Biochemist: The target is holo-[acyl-carrier-protein] synthase from Microbacterium: MIIGIGVDMVDIERFEGQIARSPRLMERLFTAHERALPLRSLAARYAAKESLIKALGGSDGVRWQEIEVPRLGERNAPQFVITGDTAATLEARGIAHSHLSLSHDGGLALAYTILESA

The starting binder is a nanobody, numbered sequentially along its chain: QVQLQESGGGLVQAGGSLRLSCAASGNISRFFLMGWYRQAPGKEREFVAGIVDDLTYYADSVKGRFTISRDNAKNTVYLQMNSLKPEDTAVYYCAARRANVIRNYWGQGTQVTVSS

Predicted starting complex, target first:
């Protein structure tokens, strides 16, 4: 059963400007693993985390540093890795599975998140 | 469908080292998030360390002291615990899940006791 759906779009040039003006934002939004990625890829990760929060219906019990979007599996696909208190929050809401898709086109990064129950 | 067996726990003096092992069997791969949780008496179970593919994760309380690693050929995850403190005393549980799955499979636990 689908518990929530979230979509988010990020203008890549605007995102890059925000990071340049506020370097501490990089440390707030992204894990150490993620910070090595190109800014275009970070824009997609920002969209992913925003889409997750939208699918949850808010940010209560969500810590950004406990959400990471590595590429995993045989297809090297982006996936959420959620740990700590944030994982406990999702479990308490009956969420069993997360699904993520990323896309880039036209200077935009897009992320689409589906959260499912068991 | 995934079974986890911990080993390597025991009694050690403060400042010492232990290495925990977790052998996994069943439908599992290197793309599972495998790791360790611990539970001290009267406390909630807390995350210690995890590994998926080449990525490692550590709780702040163990960074620099504990190292997680995996032998993919054996489906075995190791936790090297150095500079142990009495506060590390707990039952250590192996855990595994696919990255996009929230609930873990759990091992039975292994006791680690650090004496001062």
């Amino acid at each position: 059963m689908i518990i929530g759906i979230g979509v988010d779009m990020v203008d890549i040039e605007r995102f890059e400007g925000q990071i340049a003006r506020s370097p501490r934002l990089m440390e707030r939004l992204f894990t150490a693993h993620e910070r090595a990625l190109p800014l275009r890829s970070l824009a997609a990760r920002y969209a992913a985390k925003e889409s997750l929060i939208k699918a949850l219906g808010g940010s209560d019990g969500v810590r950004w540093q406990e959400i990471e979007v590595p590429r995993l599996g045989e297809r090297n696909a982006p996936q959420f890795v959620i740990t700590g208190d944030t994982a406990a929050t999702l479990e308490a809401r009956g969420i069993a599975h997360s699904h993520l898709s990323l896309s880039h086109d036209g200077g935009l990064a897009l992320a689409y998140t589906i959260l499912e129950s068991a | 469908q995934v079974q986890l067996q911990e080993s390597g726990g025991g009694l050690v003096q403060a400042g010492g080292s232990l290495r925990l092992s977790c052998a996994a069997s069943g439908n599992i791969s290197r793309f599972f998030l495998m790791g360790w949780y611990r539970q001290a008496p009267g406390k909630e179970r807390e995350f210690v360390a995890g590994i998926v593919d080449d990525l490692t994760y550590y709780a702040d309380s163990v960074k620099g002291r504990f190292t997680i690693s995996r032998d993919n050929a054996k489906n075995t995850v190791y936790l090297q615990m150095n500079s142990l403190k009495p506060e590390d005393t707990a039952v250590y549980y192996c855990a595994a899940r696919r990255a996009n799955v929230i609930r873990n499979y759990w091992g039975q636990g292994t006791q680690v006791t650090v004496s001062s």

Structural biologist: All the structures and binding outcomes here are computed predictions, and none comes from an assay.

Biochemist: Binder L55, in CDR2, rests against target H33 and P70, while R103, in CDR3, grazes target E91. Is the L55V, R103A candidate a stronger binder?

Structural biologist: No, it's predicted to be much weaker, with no reliable bound arrangement. Valine may be too short to reach that patch, though either mutation could be responsible. The starting design remains the parent.

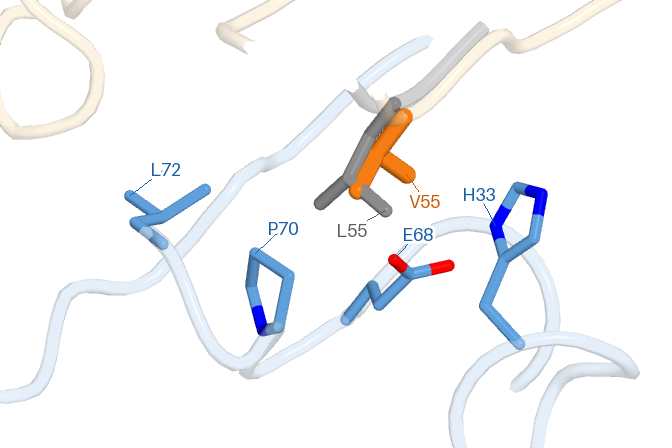
L55V beside target H33, P70 and L72, with the old side chain gray, the new one orange and target residues blue. The close-ups each come from a single predicted structure, whose polar contacts are dashed; a bond that most other predictions lack is treated as absent in the text.

Biochemist: In CDR2, D53 brushes target L72, and Y57 lies against target H33, E68 and V81, hydrogen-bonding to E68. Is D53L with Y57F an improvement or a regression over the parent?

Structural biologist: A large predicted regression, without a convincing complex. Phenylalanine lacks the hydroxyl needed for the E68 bond, a plausible cost, but D53L may contribute.

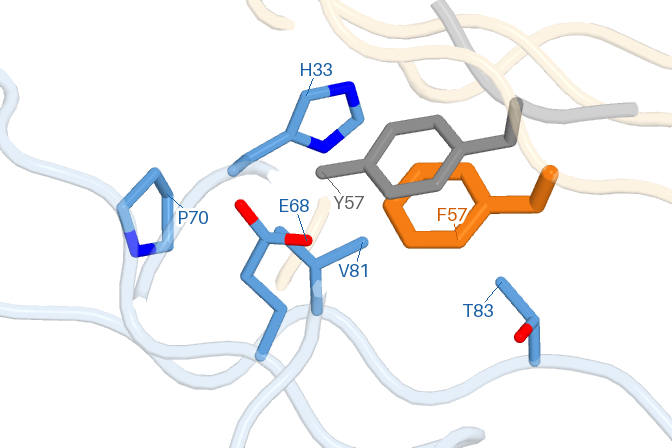
Y57F near target H33, E68 and V81.

Biochemist: CDR1's L33 skims target V81. In CDR3, N100 and I102 form backbone hydrogen bonds with target S98 and A96 respectively, and I102 nestles against target E91, I95 and A96. So if I introduce L33F, N100G and I102E, plus Y57E opposite target E68, does binding go down?

Structural biologist: Yes, predicted binding drops sharply, and no dependable pose emerges. The new glutamates might repel target E68 and E91, while glycine could loosen CDR3.

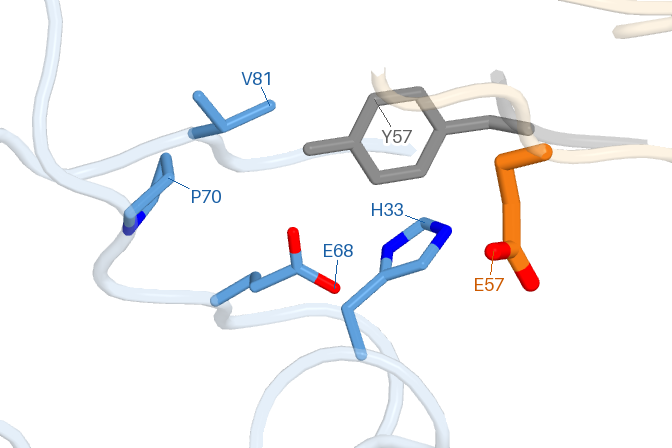
Y57E laid onto the parent's pose, near target H33, E68 and V81.

Biochemist: CDR3's A99 lightly contacts target L72, Q79, F80 and V81, and I102 sits against target E91, I95 and A96. Categorise A99N with I102V: affinity-enhancing, affinity-reducing, or affinity-neutral.

Structural biologist: Affinity-reducing, as modelled. N99 meets target Q79, and V102 keeps isoleucine's partners while adding target L90. Binder L55 gains target L72, and binder F31 loses target E74. These contacts don't clearly explain the decline.

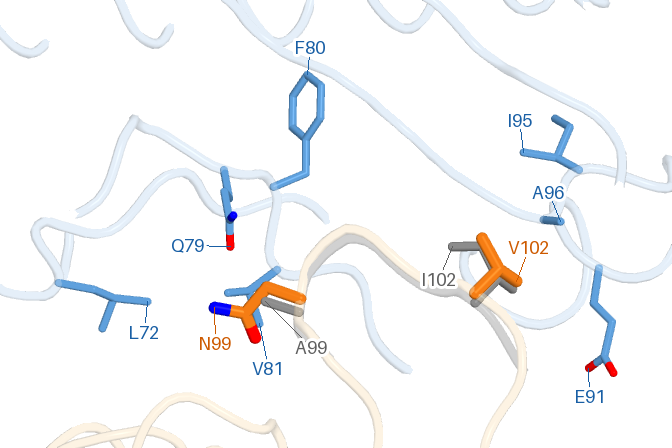
I102V and A99N with target Q79, E91, I95 and A96.

Biochemist: Assume L55R replaces the leucine against target H33 and P70, and A99Y the alanine near target Q79. Is binding predicted to drop?

Structural biologist: Yes, steeply, and the nanobody can't be placed with confidence. A charged arginine may suit the surface around target P70 poorly, but this pair doesn't isolate it.

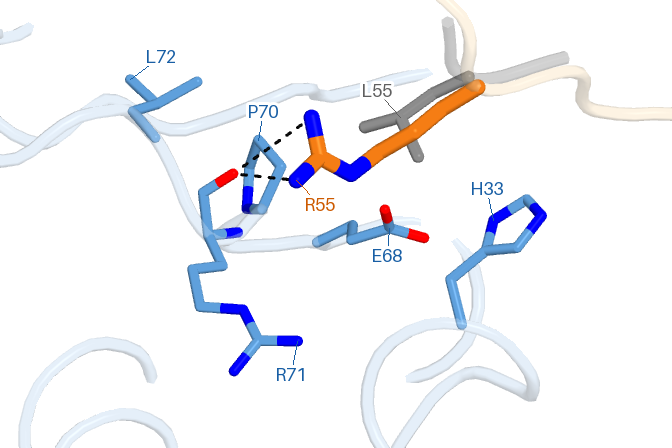
L55R beside target H33, P70 and R71.

Biochemist: CDR1's F31 lies over target G73 and E74, and Y57 bonds to target E68. Would F31Y with Y57W hurt the binder's grip?

Structural biologist: Yes, it's expected to weaken binding greatly. Y31 retains E74 but loses G73, while W57 still contacts target H33, E68 and V81 and keeps the hydrogen bond. So little change in contacts leaves the size of the loss unexplained.

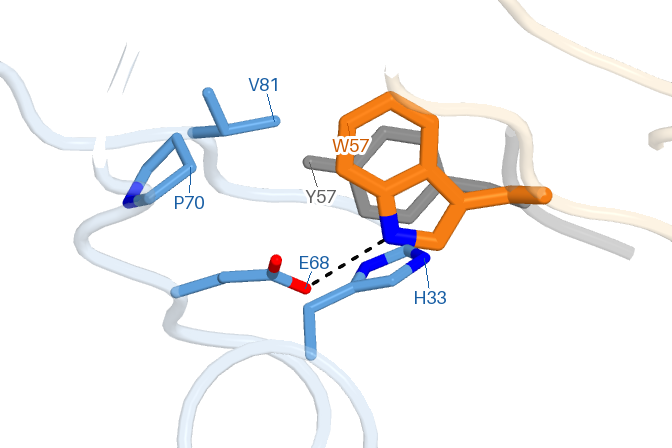
Y57W with target H33, E68 and V81.

Biochemist: Binder R103 only just reaches target E91. Is the R103H candidate a stronger binder?

Structural biologist: No, it's predicted to bind about as well, so the parent stays. Histidine hydrogen-bonds to E91 and leans on it and target A96, while binder I102 picks up target L90. Perhaps the new bond merely repays the cost of displacing water.

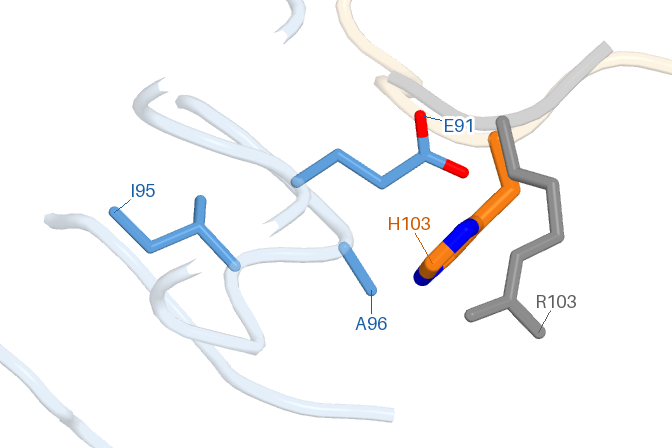
R103H near target E91, I95 and A96.

Biochemist: The backbone of T56, in CDR2, hydrogen-bonds to target H33. Is T56N an improvement or a regression?

Structural biologist: Neither; it's computed to perform on par and isn't kept. N56 has only a glancing contact with H33, and binder I102 again gains target L90. That backbone bond seems dispensable.

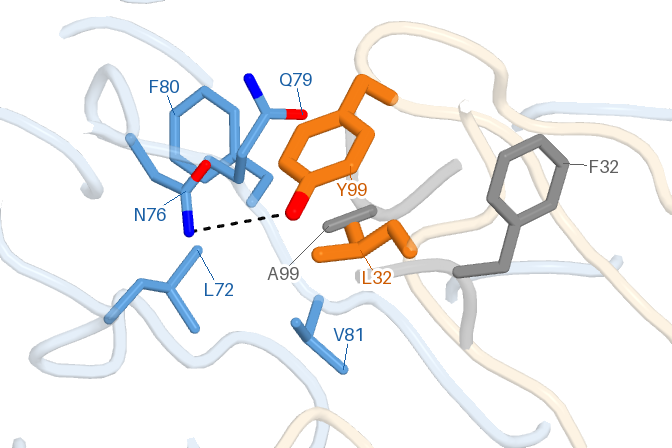
A99Y and F32L near target L72 and Q79, with the old binder laid onto the new pose.

Biochemist: What does the T56N site itself suggest about the side chain?

Structural biologist: Probably that threonine isn't specifically needed, since its bond comes from the main chain.

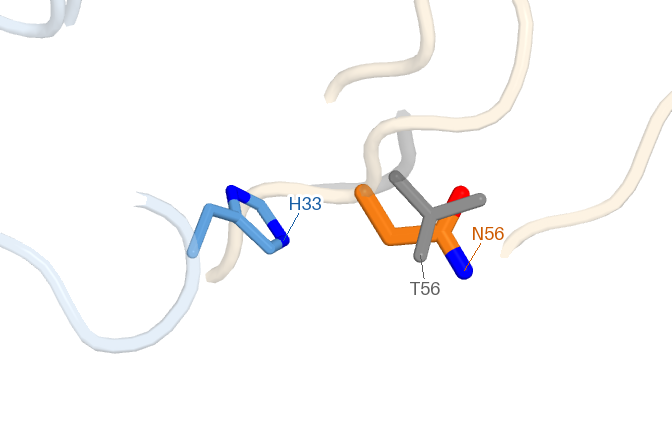
T56N beside target H33.

Biochemist: Binder F31 covers target G73 and E74, L55 meets target H33 and P70, T56 bonds to that H33, and R103 grazes target E91. Categorise F31Y, L55Y, T56S and R103K together: enhancing, reducing, or neutral for affinity.

Structural biologist: Affinity-enhancing in the prediction, and this becomes the parent. Y55 spans target H33, P70 and L72. Y31 keeps only G73, while S56 and K103 touch their partners lightly. Binder L33 settles against target V81, I102 gains target L90, and Y57 loses target H33. The broader ring at 55 may help, though no single mutation can take the credit.

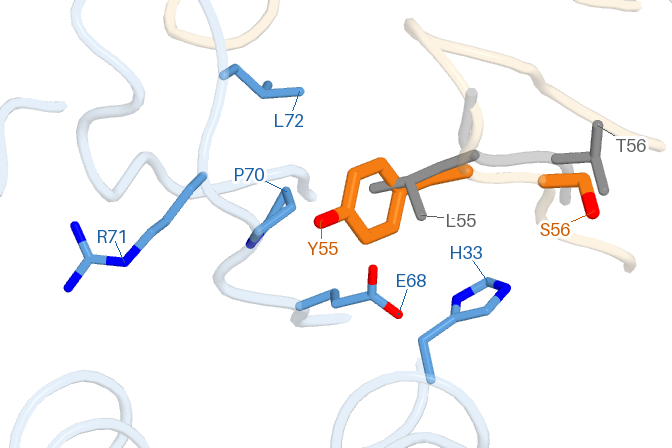
L55Y and T56S with target H33, P70 and L72.

Biochemist: Assume Y55K removes that ring from target H33, P70 and L72. Is binding predicted to drop?

Structural biologist: Yes, heavily, leaving no trustworthy pose. This mutation stands alone, so position 55 matters. A flexible, charged lysine probably can't replace a flat ring against proline and leucine, which also fits the arginine candidate.

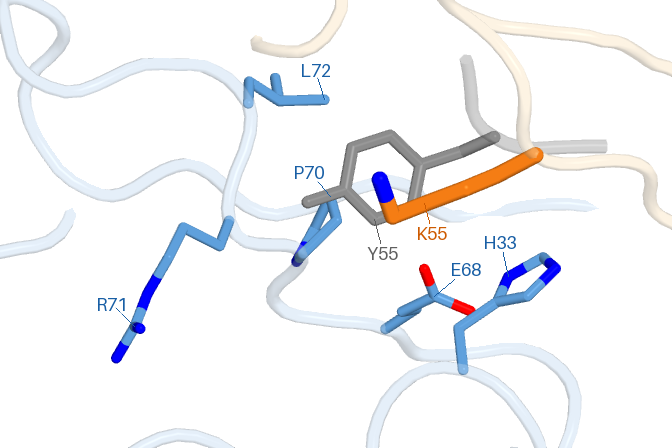
Y55K near target H33, P70 and L72.

Biochemist: Binder I102 sits among target L90, E91, I95 and A96. Would I102M hurt the grip?

Structural biologist: No, it's predicted to improve it, and M102 is carried forward. It keeps L90, I95 and the backbone bond to A96, and trades E91 for target A87. The longer, unbranched chain likely fits better between the target's helix and strand.

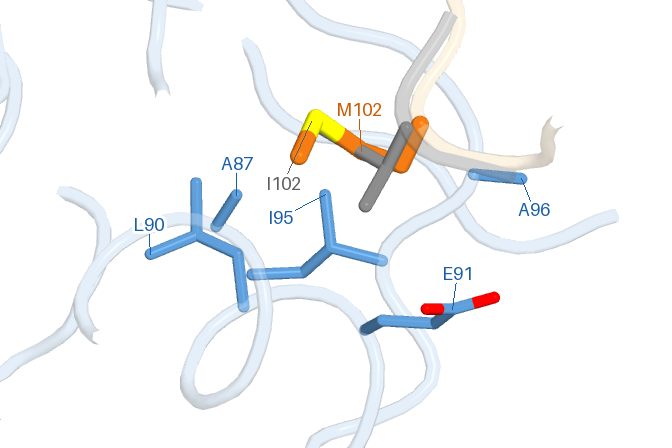
I102M among target A87, L90, I95 and A96.

Biochemist: Binder L33 now presses against target V81. Is the L33G candidate a stronger binder?

Structural biologist: No, it's modelled as far weaker, with no credible docked position. Glycine removes the hydrophobic side chain and may also make CDR1 too flexible.

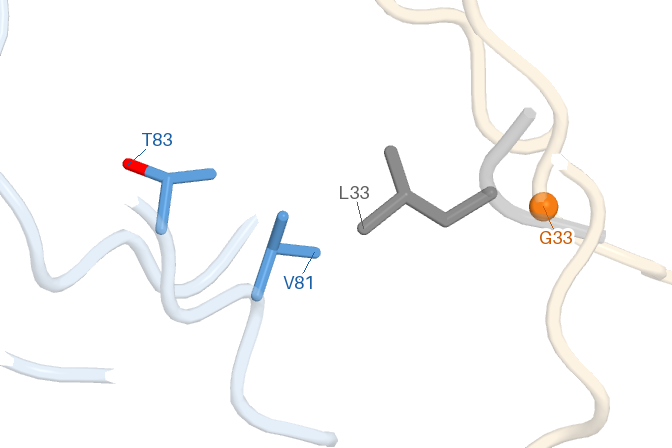
L33G beside target V81 and T83.

Biochemist: CDR3's R97 hydrogen-bonds to the backbone of target I82. Binder Y31 contacts target G73, A99 skims the target around Q79, and M102 reaches target A87 and L90. Is Y31F, R97Q, A99Y and M102I an improvement or a regression?

Structural biologist: A severe predicted regression, with the placement unresolved. It undoes the favorable methionine, and glutamine may fall short of the I82 backbone. The individual effects can't be separated here.

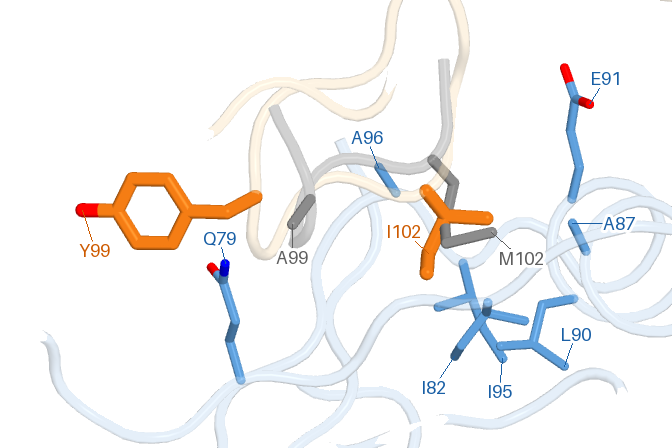
M102I and A99Y with target Q79, A87, L90 and I95.

Biochemist: Binder R97 and N100 bond to the target backbone at I82 and S98. So if I introduce R97W and N100M, does binding go down?

Structural biologist: Yes, computed binding falls a long way, and there's no reliable complex to inspect. Both mutations put largely hydrophobic side chains where polar ones serve the target backbone, possibly leaving it without partners.

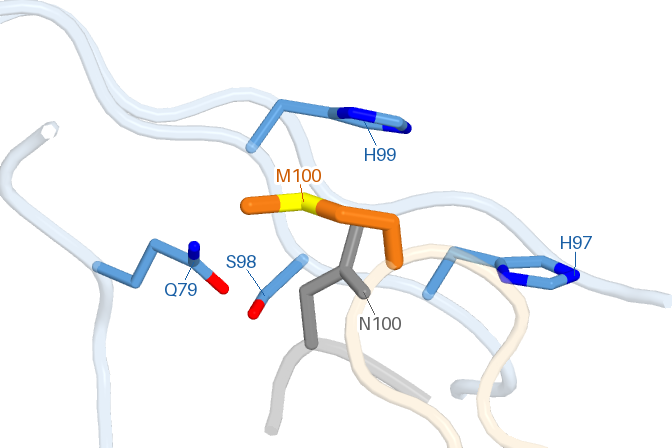
N100M laid onto the parent's pose, near target H97, S98 and H99.

Biochemist: Binder Y57 now lies against target E68, V81 and T83, still bonded to E68. Categorise Y57H: affinity-enhancing, affinity-reducing, or affinity-neutral.

Structural biologist: Strongly affinity-reducing, by prediction, with no settled pose. Histidine can hydrogen-bond but is shorter. Alongside the phenylalanine, glutamate and tryptophan candidates, this suggests the site needs tyrosine's particular shape and reach.

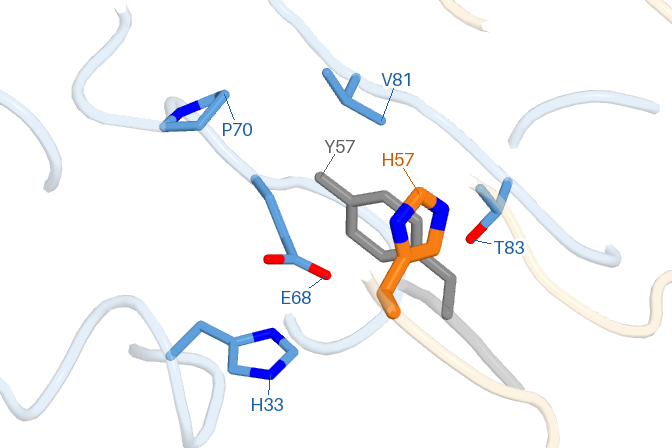
Y57H near target E68, V81 and T83.

Biochemist: Binder Y31 rests on target G73, and A99 brushes target L72, Q79, F80 and V81. Assume just Y31F and A99Y are introduced. Is binding predicted to drop?

Structural biologist: No, it's predicted to rise, making this the parent. F31 covers target L72 and G73, and Y99 meets target L72 and Q79. Binder D53 also closes on L72, and R30 bonds to its backbone and to target N76. N100 loses its side-chain bond to target S98, and M102 loses target A87. Enclosing L72 plausibly outweighs those losses. The earlier setback with this pair therefore points to R97Q, M102I or both.

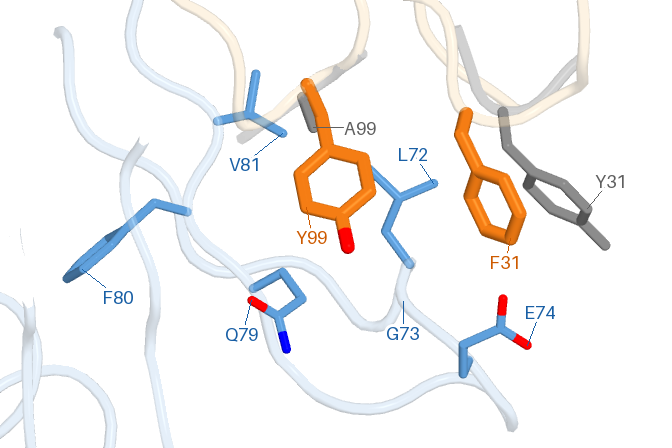
A99Y and Y31F with target L72, G73 and Q79.

Biochemist: Binder R30 bonds to target L72, G73 and N76, while F31 and D53 flank that L72. Y55 lies on target H33 and P70 and bonds to the backbone of target R71. Would R30G, F31H, D53G and Y55M hurt the grip?

Structural biologist: Yes, they're expected to weaken it drastically, and no pose is convincing. Together they probably strip away much of the hold on this target loop.

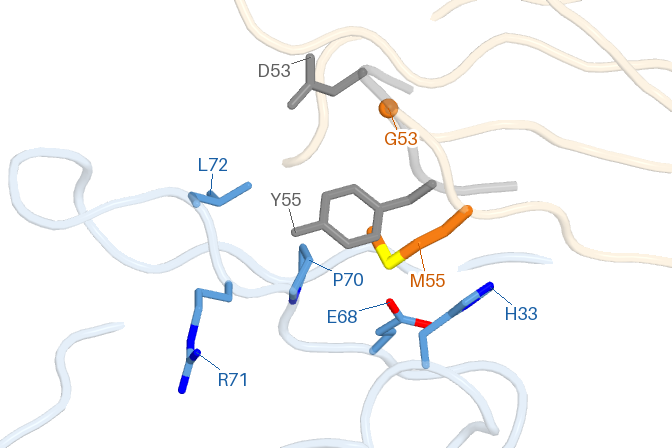
Y55M and D53G near target H33, P70, R71 and L72.

Biochemist: CDR3's V101 contacts target H97, binder F31 and Y55 hold that same loop, and R97 bonds to target I82. Is the F31Y, Y55M, R97Y, V101E candidate a stronger binder?

Structural biologist: No, it's predicted to be far weaker, with an uncertain placement. Losing the ring at 55 or the arginine at 97 could explain that, as could adding charge at 101.

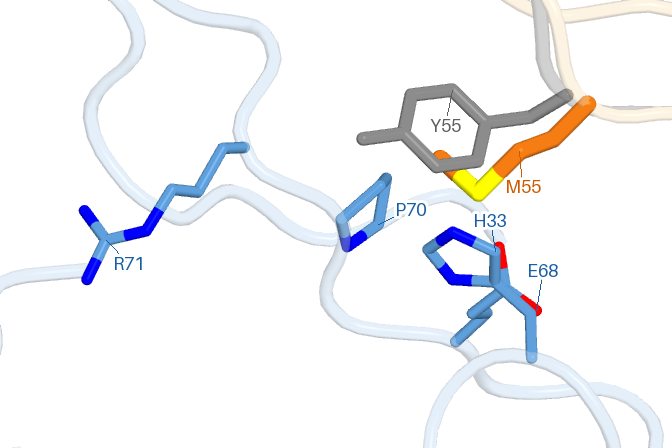
Y55M laid onto the parent's pose, near target H33, P70 and R71.

Biochemist: Which design is best overall?

Structural biologist: The one carrying L55Y, T56S, A99Y, I102M and R103K, with F31 restored. Its interface is confidently modelled, and it's predicted to bind far better than the start: QVQLQESGGGLVQAGGSLRLSCAASGNISRFFLMGWYRQAPGKEREFVAGIVDDYSYYADSVKGRFTISRDNAKNTVYLQMNSLKPEDTAVYYCAARRYNVMKNYWGQGTQVTVSS

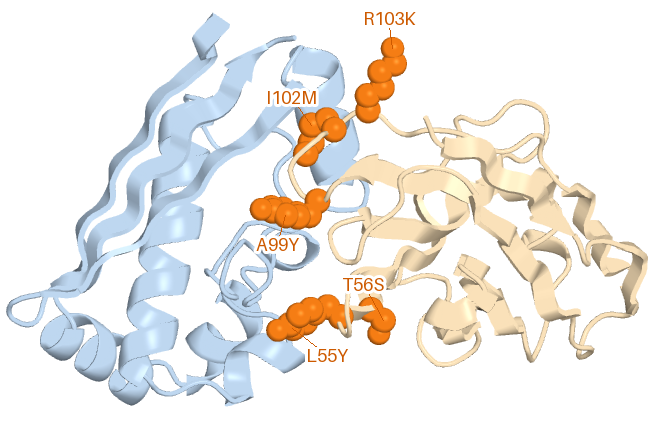
The final complex, with the target pale blue, the binder pale orange and side chains that differ from the start as orange spheres.

Biochemist: What does this target want from a binder?

Structural biologist: The predictions favor tyrosines in CDR2: Y55 against target H33 and P70, and Y57 bonding to target E68 beside V81 and T83. They favor surrounding target L72 with binder F31, V52, D53 and Y99, with R30 bonding to that loop, although Y99 helps only in suitable company.

In CDR3, they favor arginine at 97 for the target's I82 backbone, N100 and M102 paired backbone to backbone with target S98 and A96, and methionine's flexible side chain against target L90 and I95. The framework adds F47 against target T83 and G84 and a salt bridge from D60 to target R63, neither tested by mutation.

Binder positions 56 and 103 tolerate some substitution. The predictions argue against positive charge at 55, replacing Y57 and glycine at 33, and, less certainly because other mutations come along, against replacing R97 or placing glutamate at 101 or 102.